Nanobody variants against a PadR C-terminal domain-containing protein

The surface our nanobody covers is mostly helical, a patch of leucines and alanines bordered by arginines and acidic side chains. It belongs to the transcription regulator PadR C-terminal domain-containing protein from Pseudonocardia. Every structure here, and every verdict on whether a mutation helps, hurts or maintains binding, is computed rather than measured.

Here is the target: MHPHRLEQLVASVPAGITDDQRSRLDAHVETADGCRARIERVRGDLRRALDGQGGDALDLACELDGLERVQQRVDGWLTALVDELSRARHSAHYGDGVPV

And here is the starting nanobody: EVQLVESGGGLVKPGGSLRLSCAASGRGFSKSFLAWFRQAPGKEREFVSAILTSGSTIYADSVKGRFTISRDNAKNSLYLQMNSLRAEDTAVYYCAAFRKVYSRGGLIRFVYWGQGTLVTVSS

The two are predicted to dock like this:
């Protein structure tokens, strides 16, 4: 998820969520941003490998494909949590957990 | 086995556009990492652009913003849209497909190359 979209999504969360809900949100945001950052690094490494500047292009391409699948899952978990928090400010249940 | 055939090369003036196509035959096109390379006379083959199985794209700095890579898995085809062409883009353009296959004794990498299509950018 692009950093700007991530900021917009987090800003949509209502004020008044609990400390536990805030902590869950922060953990999901950190995971999503970490996944994005790793993808950008692997993309750079793949470009350099394709230019003959070291590394294994096929291994890096496979890693990148896997990371993009993980990103879709992680971004989905974050989106679902934001929807939950927007719907039920004091929910006693955790609909999706990183970590569970 | 994969066979790759490029087309769409030709003579074009600076600032012009061309669209290259690469038709693939064989199974596994949608599972292949695809790329365009080029080789100018007297120079080493250089990377132009790549597209992953996910659809993610990578460009050499020299072509970024001017060239667009795409794939159509239903047609087993790879494309390169080349805009704002310059004299230094003159080269034979090759499409390539990269795969990993498990075989006896371990993992084997395959690279399949097309025969190339000539692009000449000249006044």
């Amino acid at each position: 998820m692009h950093p700007h979209r991530l900021e917009q999504l987090v800003a949509s969360v209502p004020a008044g969520i609990t400390d536990d809900q805030r902590s869950r949100l922060d953990a999901h945001v950190e995971t999503a941003d970490g996944c994005r950052a790793r993808i950008e690094r692997v993309r750079g490494d793949l470009r350099r490998a394709l230019d003959g500047q070291g590394g294994d292009a096929l291994d890096l391409a496979c890693e990148l494909d896997g990371l993009e699948r993980v990103q879709q899952r992680v971004d989905g978990w974050l989106t679902a949590l934001v929807d939950e928090l927007s719907r039920a400010r004091h929910s006693a249940h955790y609909g999706d957990g990183v970590p569970v | 086995e994969v066979q790759l055939v490029e087309s769409g090369g030709g003579l074009v003036k600076p600032g012009g556009s061309l669209r290259l196509s690469c038709a693939a035959s064989g199974r596994g096109f949608s599972k292949s990492f695809l790329a365009w390379f080029r080789q100018a006379p007297g120079k080493e083959r250089e990377f132009v652009s790549a597209i992953l199985t996910s659809g993610s794209t990578i460009y050499a700095d020299s072509v970024k913003g001017r060239f667009t890579i795409s794939r159509d898995n239903a047609k087993n085809s790879l494309y390169l849209q080349m805009n704002s062409l310059r004299a230094e883009d003159t080269a034979v353009y090759y499409c390539a497909a990269f795969r990993k296959v498990y075989s006896r004794g371990g993992l084997i990498r395959f690279v399949y190359w097309g025969q190339g299509t000539l692009v000449t950018v000249s006044s």

We number each chain sequentially, without an antibody scheme. Each design is made from, and compared with, the best so far, which we call the working design.

We begin in CDR2 with L52N/S56T. The binder's L52 rests against target L64 and D65, and its S56 hydrogen-bonds to target E68. The pair is predicted to diminish binding sharply, and no reliable pose emerges. Losing a hydrophobic contact may be responsible, but we cannot separate the two mutations.

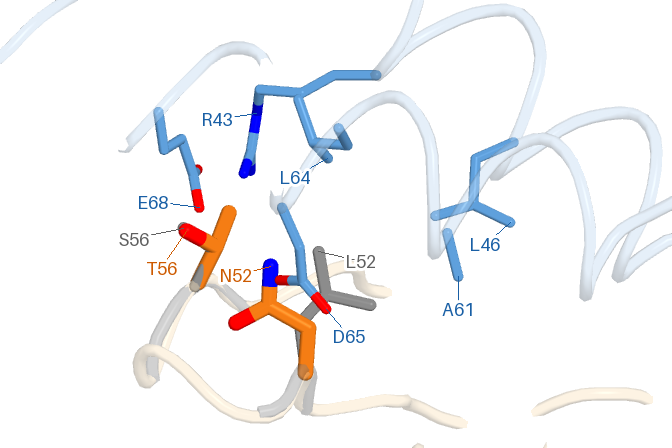
L52N/S56T laid onto the earlier pose near target L64, D65 and E68, with old side chains gray, new ones orange and target residues blue. Only one of the repeated predictions is pictured each time, with dashes for its possible hydrogen bonds; a bond that most other predictions lack is treated as absent in the text.

Next, I58K changes a CDR2 isoleucine that lies against target L46 and R47. Predicted binding falls steeply. The nanobody cannot be placed with confidence, plausibly because lysine brings a positive charge to a leucine surface beside an arginine.

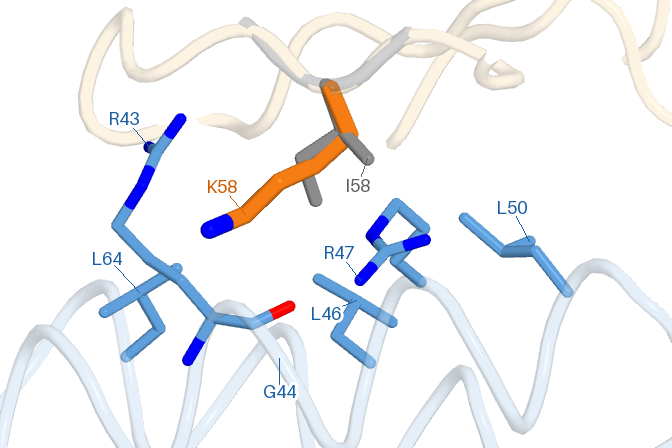
I58K laid onto the earlier pose, near target R43, L46, R47 and L50.

Now take L52V/K100E. Binder L52 touches target L64 and D65, while K100, in CDR3, meets target L58 and C62 and forms a salt bridge with D59. Binding is predicted to stay about level, so we keep the starting design. Valine retains leucine's contacts and adds target A61. Glutamate still touches target L58 but faces the like charge of D59. Elsewhere, binder D61 loses its salt bridge to target R47, while CDR2 gains contacts with target R43 and D65, so gains and losses may cancel.

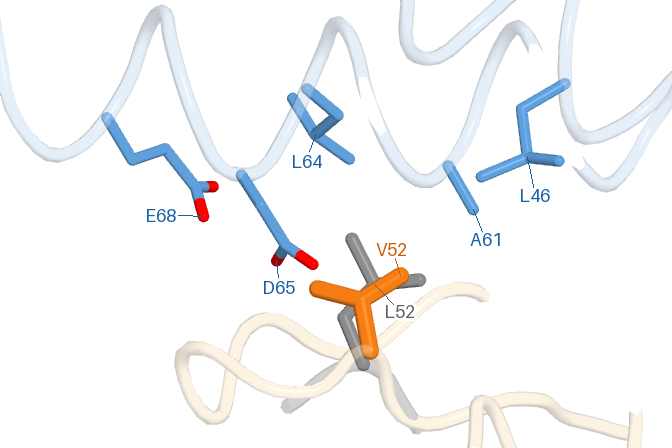
L52V among target A61, L64 and D65.

What about L52F alone, at that same contact with target L64 and D65? This mutation is predicted to diminish binding greatly, leaving no trustworthy pose. Phenylalanine is hydrophobic too, so the likely trouble is fitting its broad, rigid ring against the helix.

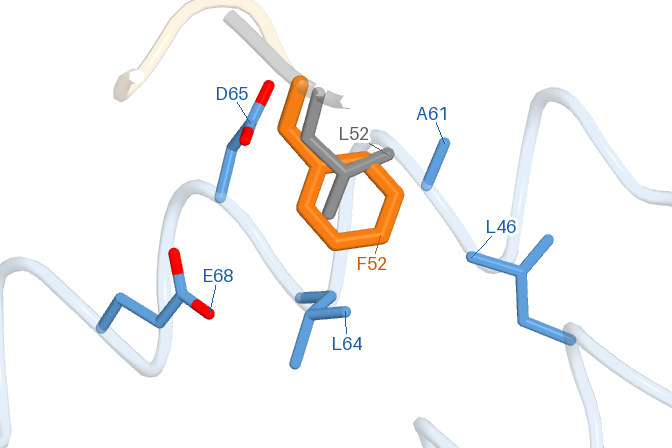
L52F beside target A61, L64 and D65.

With S54N we replace a CDR2 serine that hydrogen-bonds to target D65 and E68, and whose backbone also bonds to D65. The prediction is diminished binding, with no dependable pose. In this working design, the longer asparagine may be unable to reproduce serine's close polar contacts.

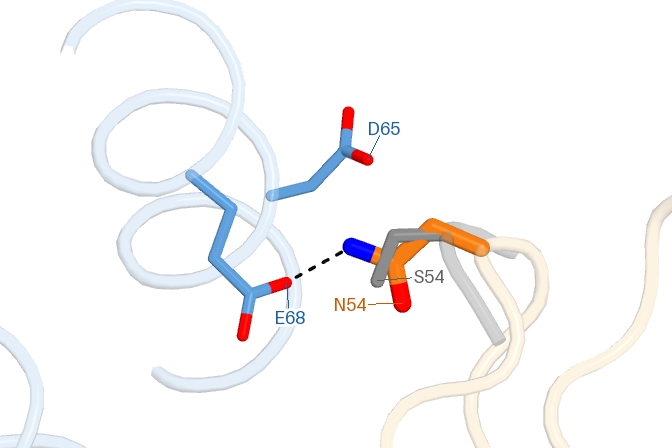
S54N next to target D65 and E68.

Over in CDR3, R99Y swaps an arginine that only grazes target L58. Predicted binding hardly moves, and we retain the arginine. Tyrosine is just as marginal a contact, which suggests this side chain contributes little to the interface.

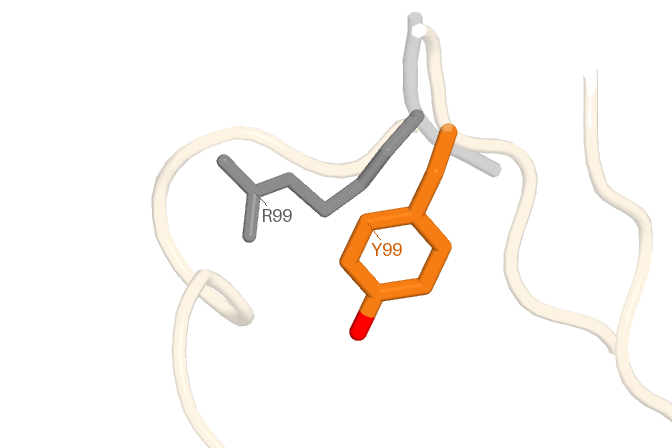
R99Y, with no target residue near enough to draw.

I58V takes us back to the isoleucine against target L46 and R47. It is predicted to diminish binding, and the pose becomes uncertain. Valine is similarly hydrophobic but one carbon smaller, so reach probably matters here too.

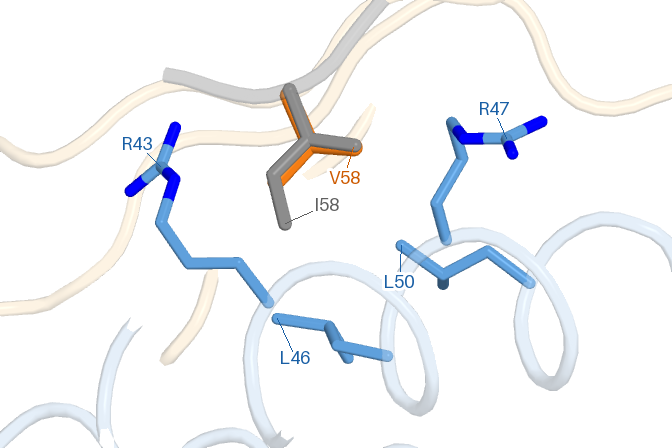
I58V facing target L46, R47 and L50.

In L52R/K100F we exchange both the leucine on target L64 and D65 and the lysine on target L58, D59 and C62. Together they are expected to diminish binding, and we get no firm pose. Arginine may be too long for position 52, and phenylalanine cannot form a salt bridge, though neither mutation is tested alone.

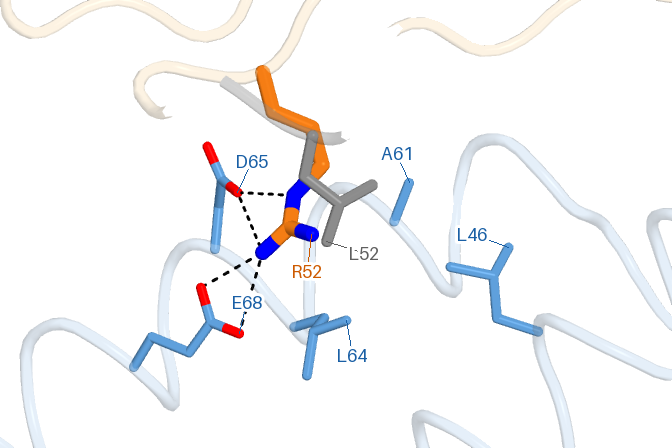
L52R near target L64, D65 and E68.

Consider S54E/R109I. Binder S54 hydrogen-bonds to target D65 and E68, while R109, in CDR3, forms salt bridges with target D56 and D59 and leans on L58. Binding is diminished in the prediction, with no convincing placement. Adding a negative charge and removing a positive one could each be costly opposite acidic residues.

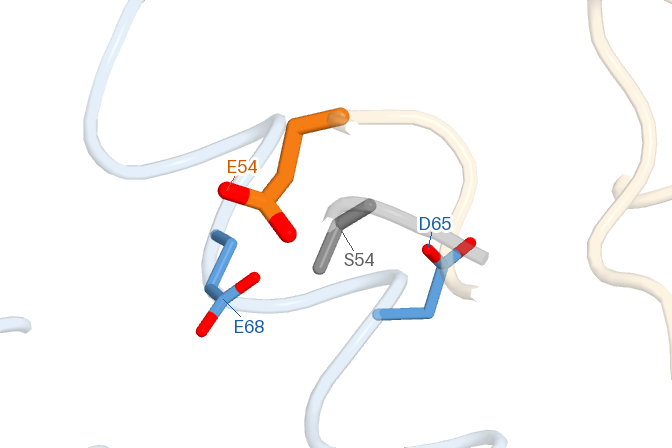
S54E opposite target D65 and E68.

Still on the starting sequence, F98L changes a CDR3 phenylalanine that scarcely reaches target L58. This is predicted to boost binding, and it becomes our working design. Leucine also just brushes target L58, and binder F33 loses its contact with target A57, so the contacts do not explain the gain.

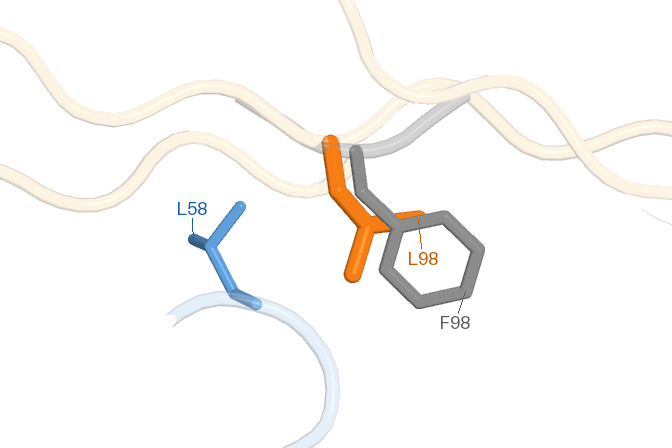
F98L near target L58.

From there we try T57G/L98I. The backbone of binder T57, in CDR2, hydrogen-bonds to target R43, and L98 skims target L58. The combination is predicted to diminish binding, so we set it aside. The pose shifts, with I98 settling on target L58 and binder F33 trading target L50 for L58, C62 and D65. But G57 makes no steady contact, and binder S54 loses hydrogen bonds to target D65 and E68. Flexible glycine may loosen CDR2, although either mutation could be responsible.

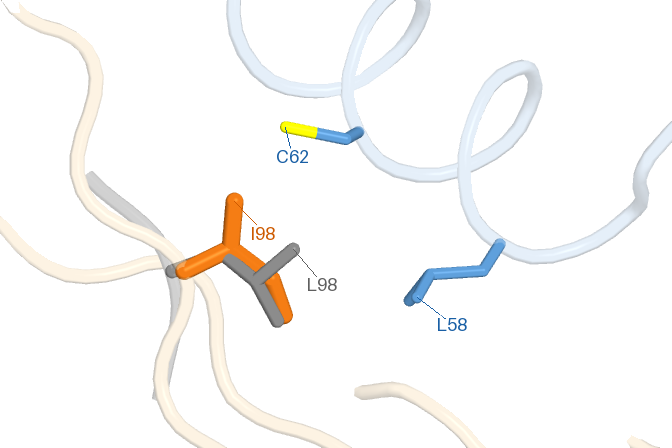
L98I by target L58 and C62, with the old binder laid onto the new pose.

T53K replaces a CDR2 threonine that hydrogen-bonds to target D65. We see essentially no change in predicted binding, and threonine stays. Lysine lies against that aspartate without forming a salt bridge, which may be why the opposite charge brings no advantage.

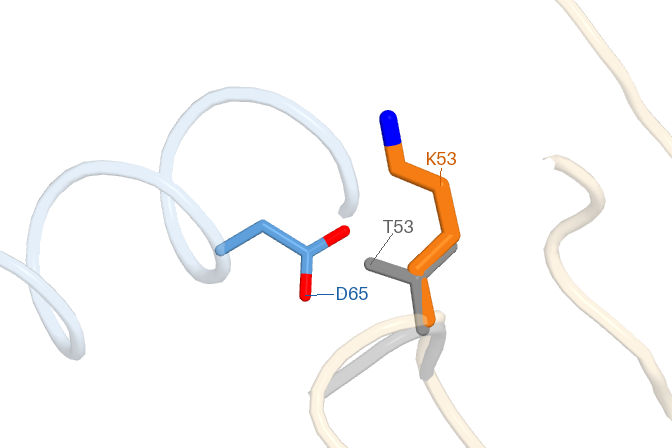
T53K alongside target D65.

Now S54N comes up with L98 in place, again replacing the serine bonded to target D65 and E68. Here it is predicted to boost binding, and we carry it forward. Asparagine bonds only to target E68, and the nanobody shifts. Binder F33 leaves target L50 for L58, C62 and D65, while binder T57 and I58 let go of target R43 and R47, respectively. Only F98L distinguishes this design from the earlier S54N variant, so leucine at 98 may permit a pose that accommodates asparagine.

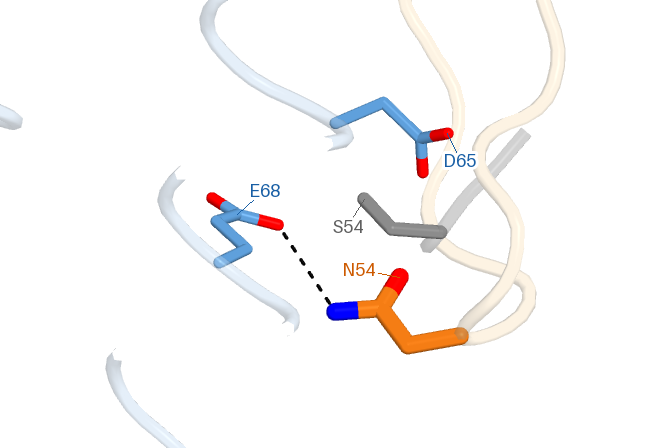
S54N with target D65 and E68.

That brings us to CDR1 and F33T, where the phenylalanine now covers target L58, A61, C62 and D65. Predicted binding holds steady, and the working design is unchanged. Threonine keeps target A61 and C62 and hydrogen-bonds to D65, while binder T53 gains a hydrogen bond to target R69. Polar contacts seem to compensate for the lost ring.

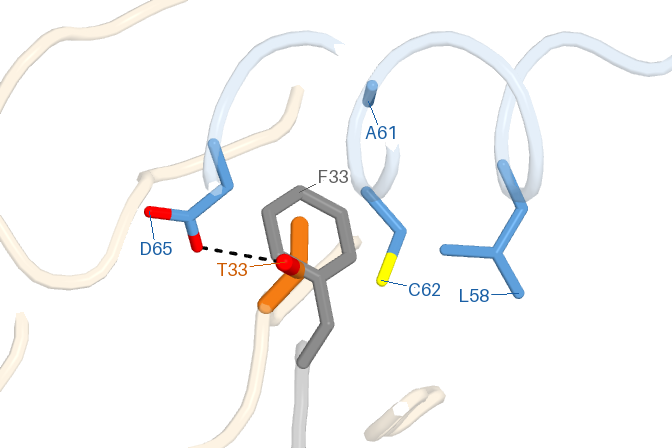
F33T against target L58, A61, C62 and D65.

L98T alters a leucine that, in the current pose, sits against target L58 and C62. The modelled result is greatly diminished binding, without a credible pose. Threonine is shorter and more polar, and probably cannot cover this hydrophobic spot.

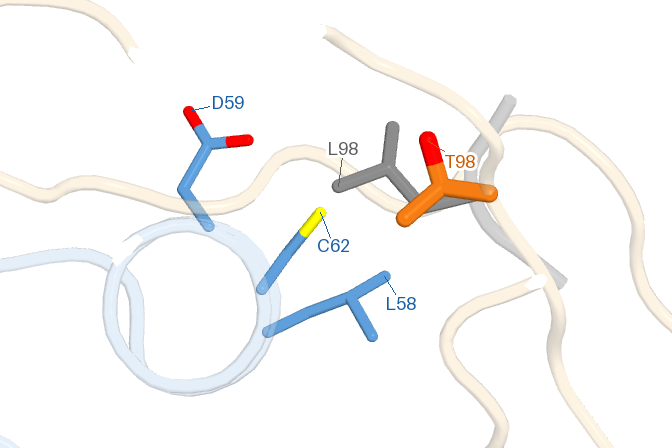
L98T laid onto the earlier pose, beside target L58, D59 and C62.

With F33W we revisit the ring over target L58, A61, C62 and D65. Tryptophan is predicted to diminish binding severely, and the pose is unresolved. Since both phenylalanine and threonine fit, the likeliest explanation is that the double ring is too big.

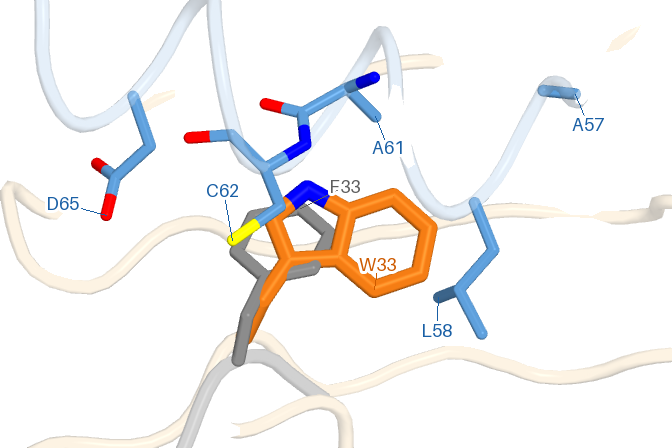
F33W laid onto the earlier pose, near target L58, A61, C62 and D65.

F33T/S56E changes that same phenylalanine together with a CDR2 serine that now hardly meets target E68. The pair is predicted to boost binding, and both mutations enter the working design. T33 again touches target A61 and C62 and bonds to D65, and binder T53 again bonds to target R69. E56 forms a salt bridge with target R43, despite lying near the like charge of E68. Because F33T alone makes little difference, the glutamate probably supplies the gain, though it may need threonine's help.

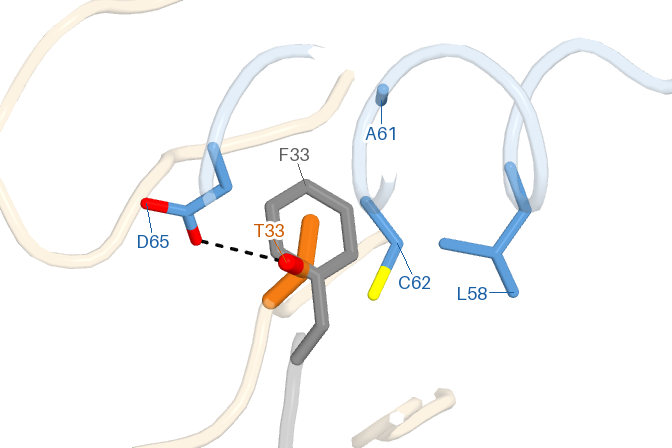
F33T, from F33T/S56E, beside target L58, A61, C62 and D65.

Then comes I58F, at an isoleucine now touching target L46 and A61. Binding is predicted to be much the same, so isoleucine remains. The ring spreads across target L46, L50 and L64, suggesting that this pose has room for a larger hydrophobic side chain but no need of one.

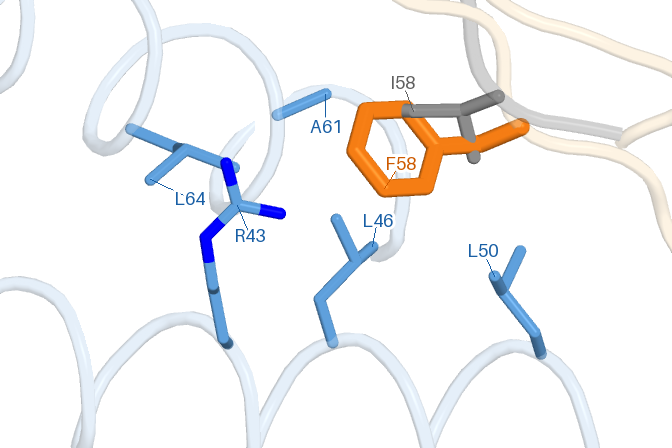
I58F among target L46, L50, A61 and L64.

Our best design overall therefore carries F33T/S54N/S56E/F98L. Together these mutations are predicted to boost binding greatly over the start, although the modelled interface is only moderately confident.

Its sequence is: EVQLVESGGGLVKPGGSLRLSCAASGRGFSKSTLAWFRQAPGKEREFVSAILTNGETIYADSVKGRFTISRDNAKNSLYLQMNSLRAEDTAVYYCAALRKVYSRGGLIRFVYWGQGTLVTVSS

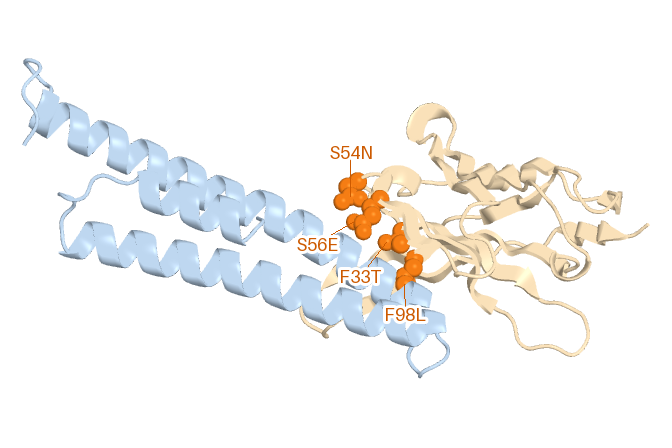
The whole final complex, with the target pale blue, the binder pale orange and side chains that differ from the start as orange spheres.

So what does this target want from a binder? The predictions favor hydrophobic side chains of carefully matched size. That means leucine at binder position 98 against target L58 and C62, leucine or perhaps valine at 52 against target L64, and isoleucine or phenylalanine at 58 against target L46. The binder's framework adds F37 on target L58 and F47 on target L50 and A57. Position 33, over target A61 and C62, accepts phenylalanine or a threonine that can bond to D65.

Around that center, they favor complementary polar partners: binder T53 for target D65 and R69, N54 for target E68, and E56 for target R43. Binder K100 and R109 pair with target D59, though the lysine's salt bridge appears dispensable in at least one combination.

They disfavor tryptophan at binder position 33, phenylalanine at 52, lysine or valine at 58, and threonine at 98. And they favor asparagine at 54 with leucine at 98 but not with phenylalanine there, so a mutation is worth judging again when the design around it changes.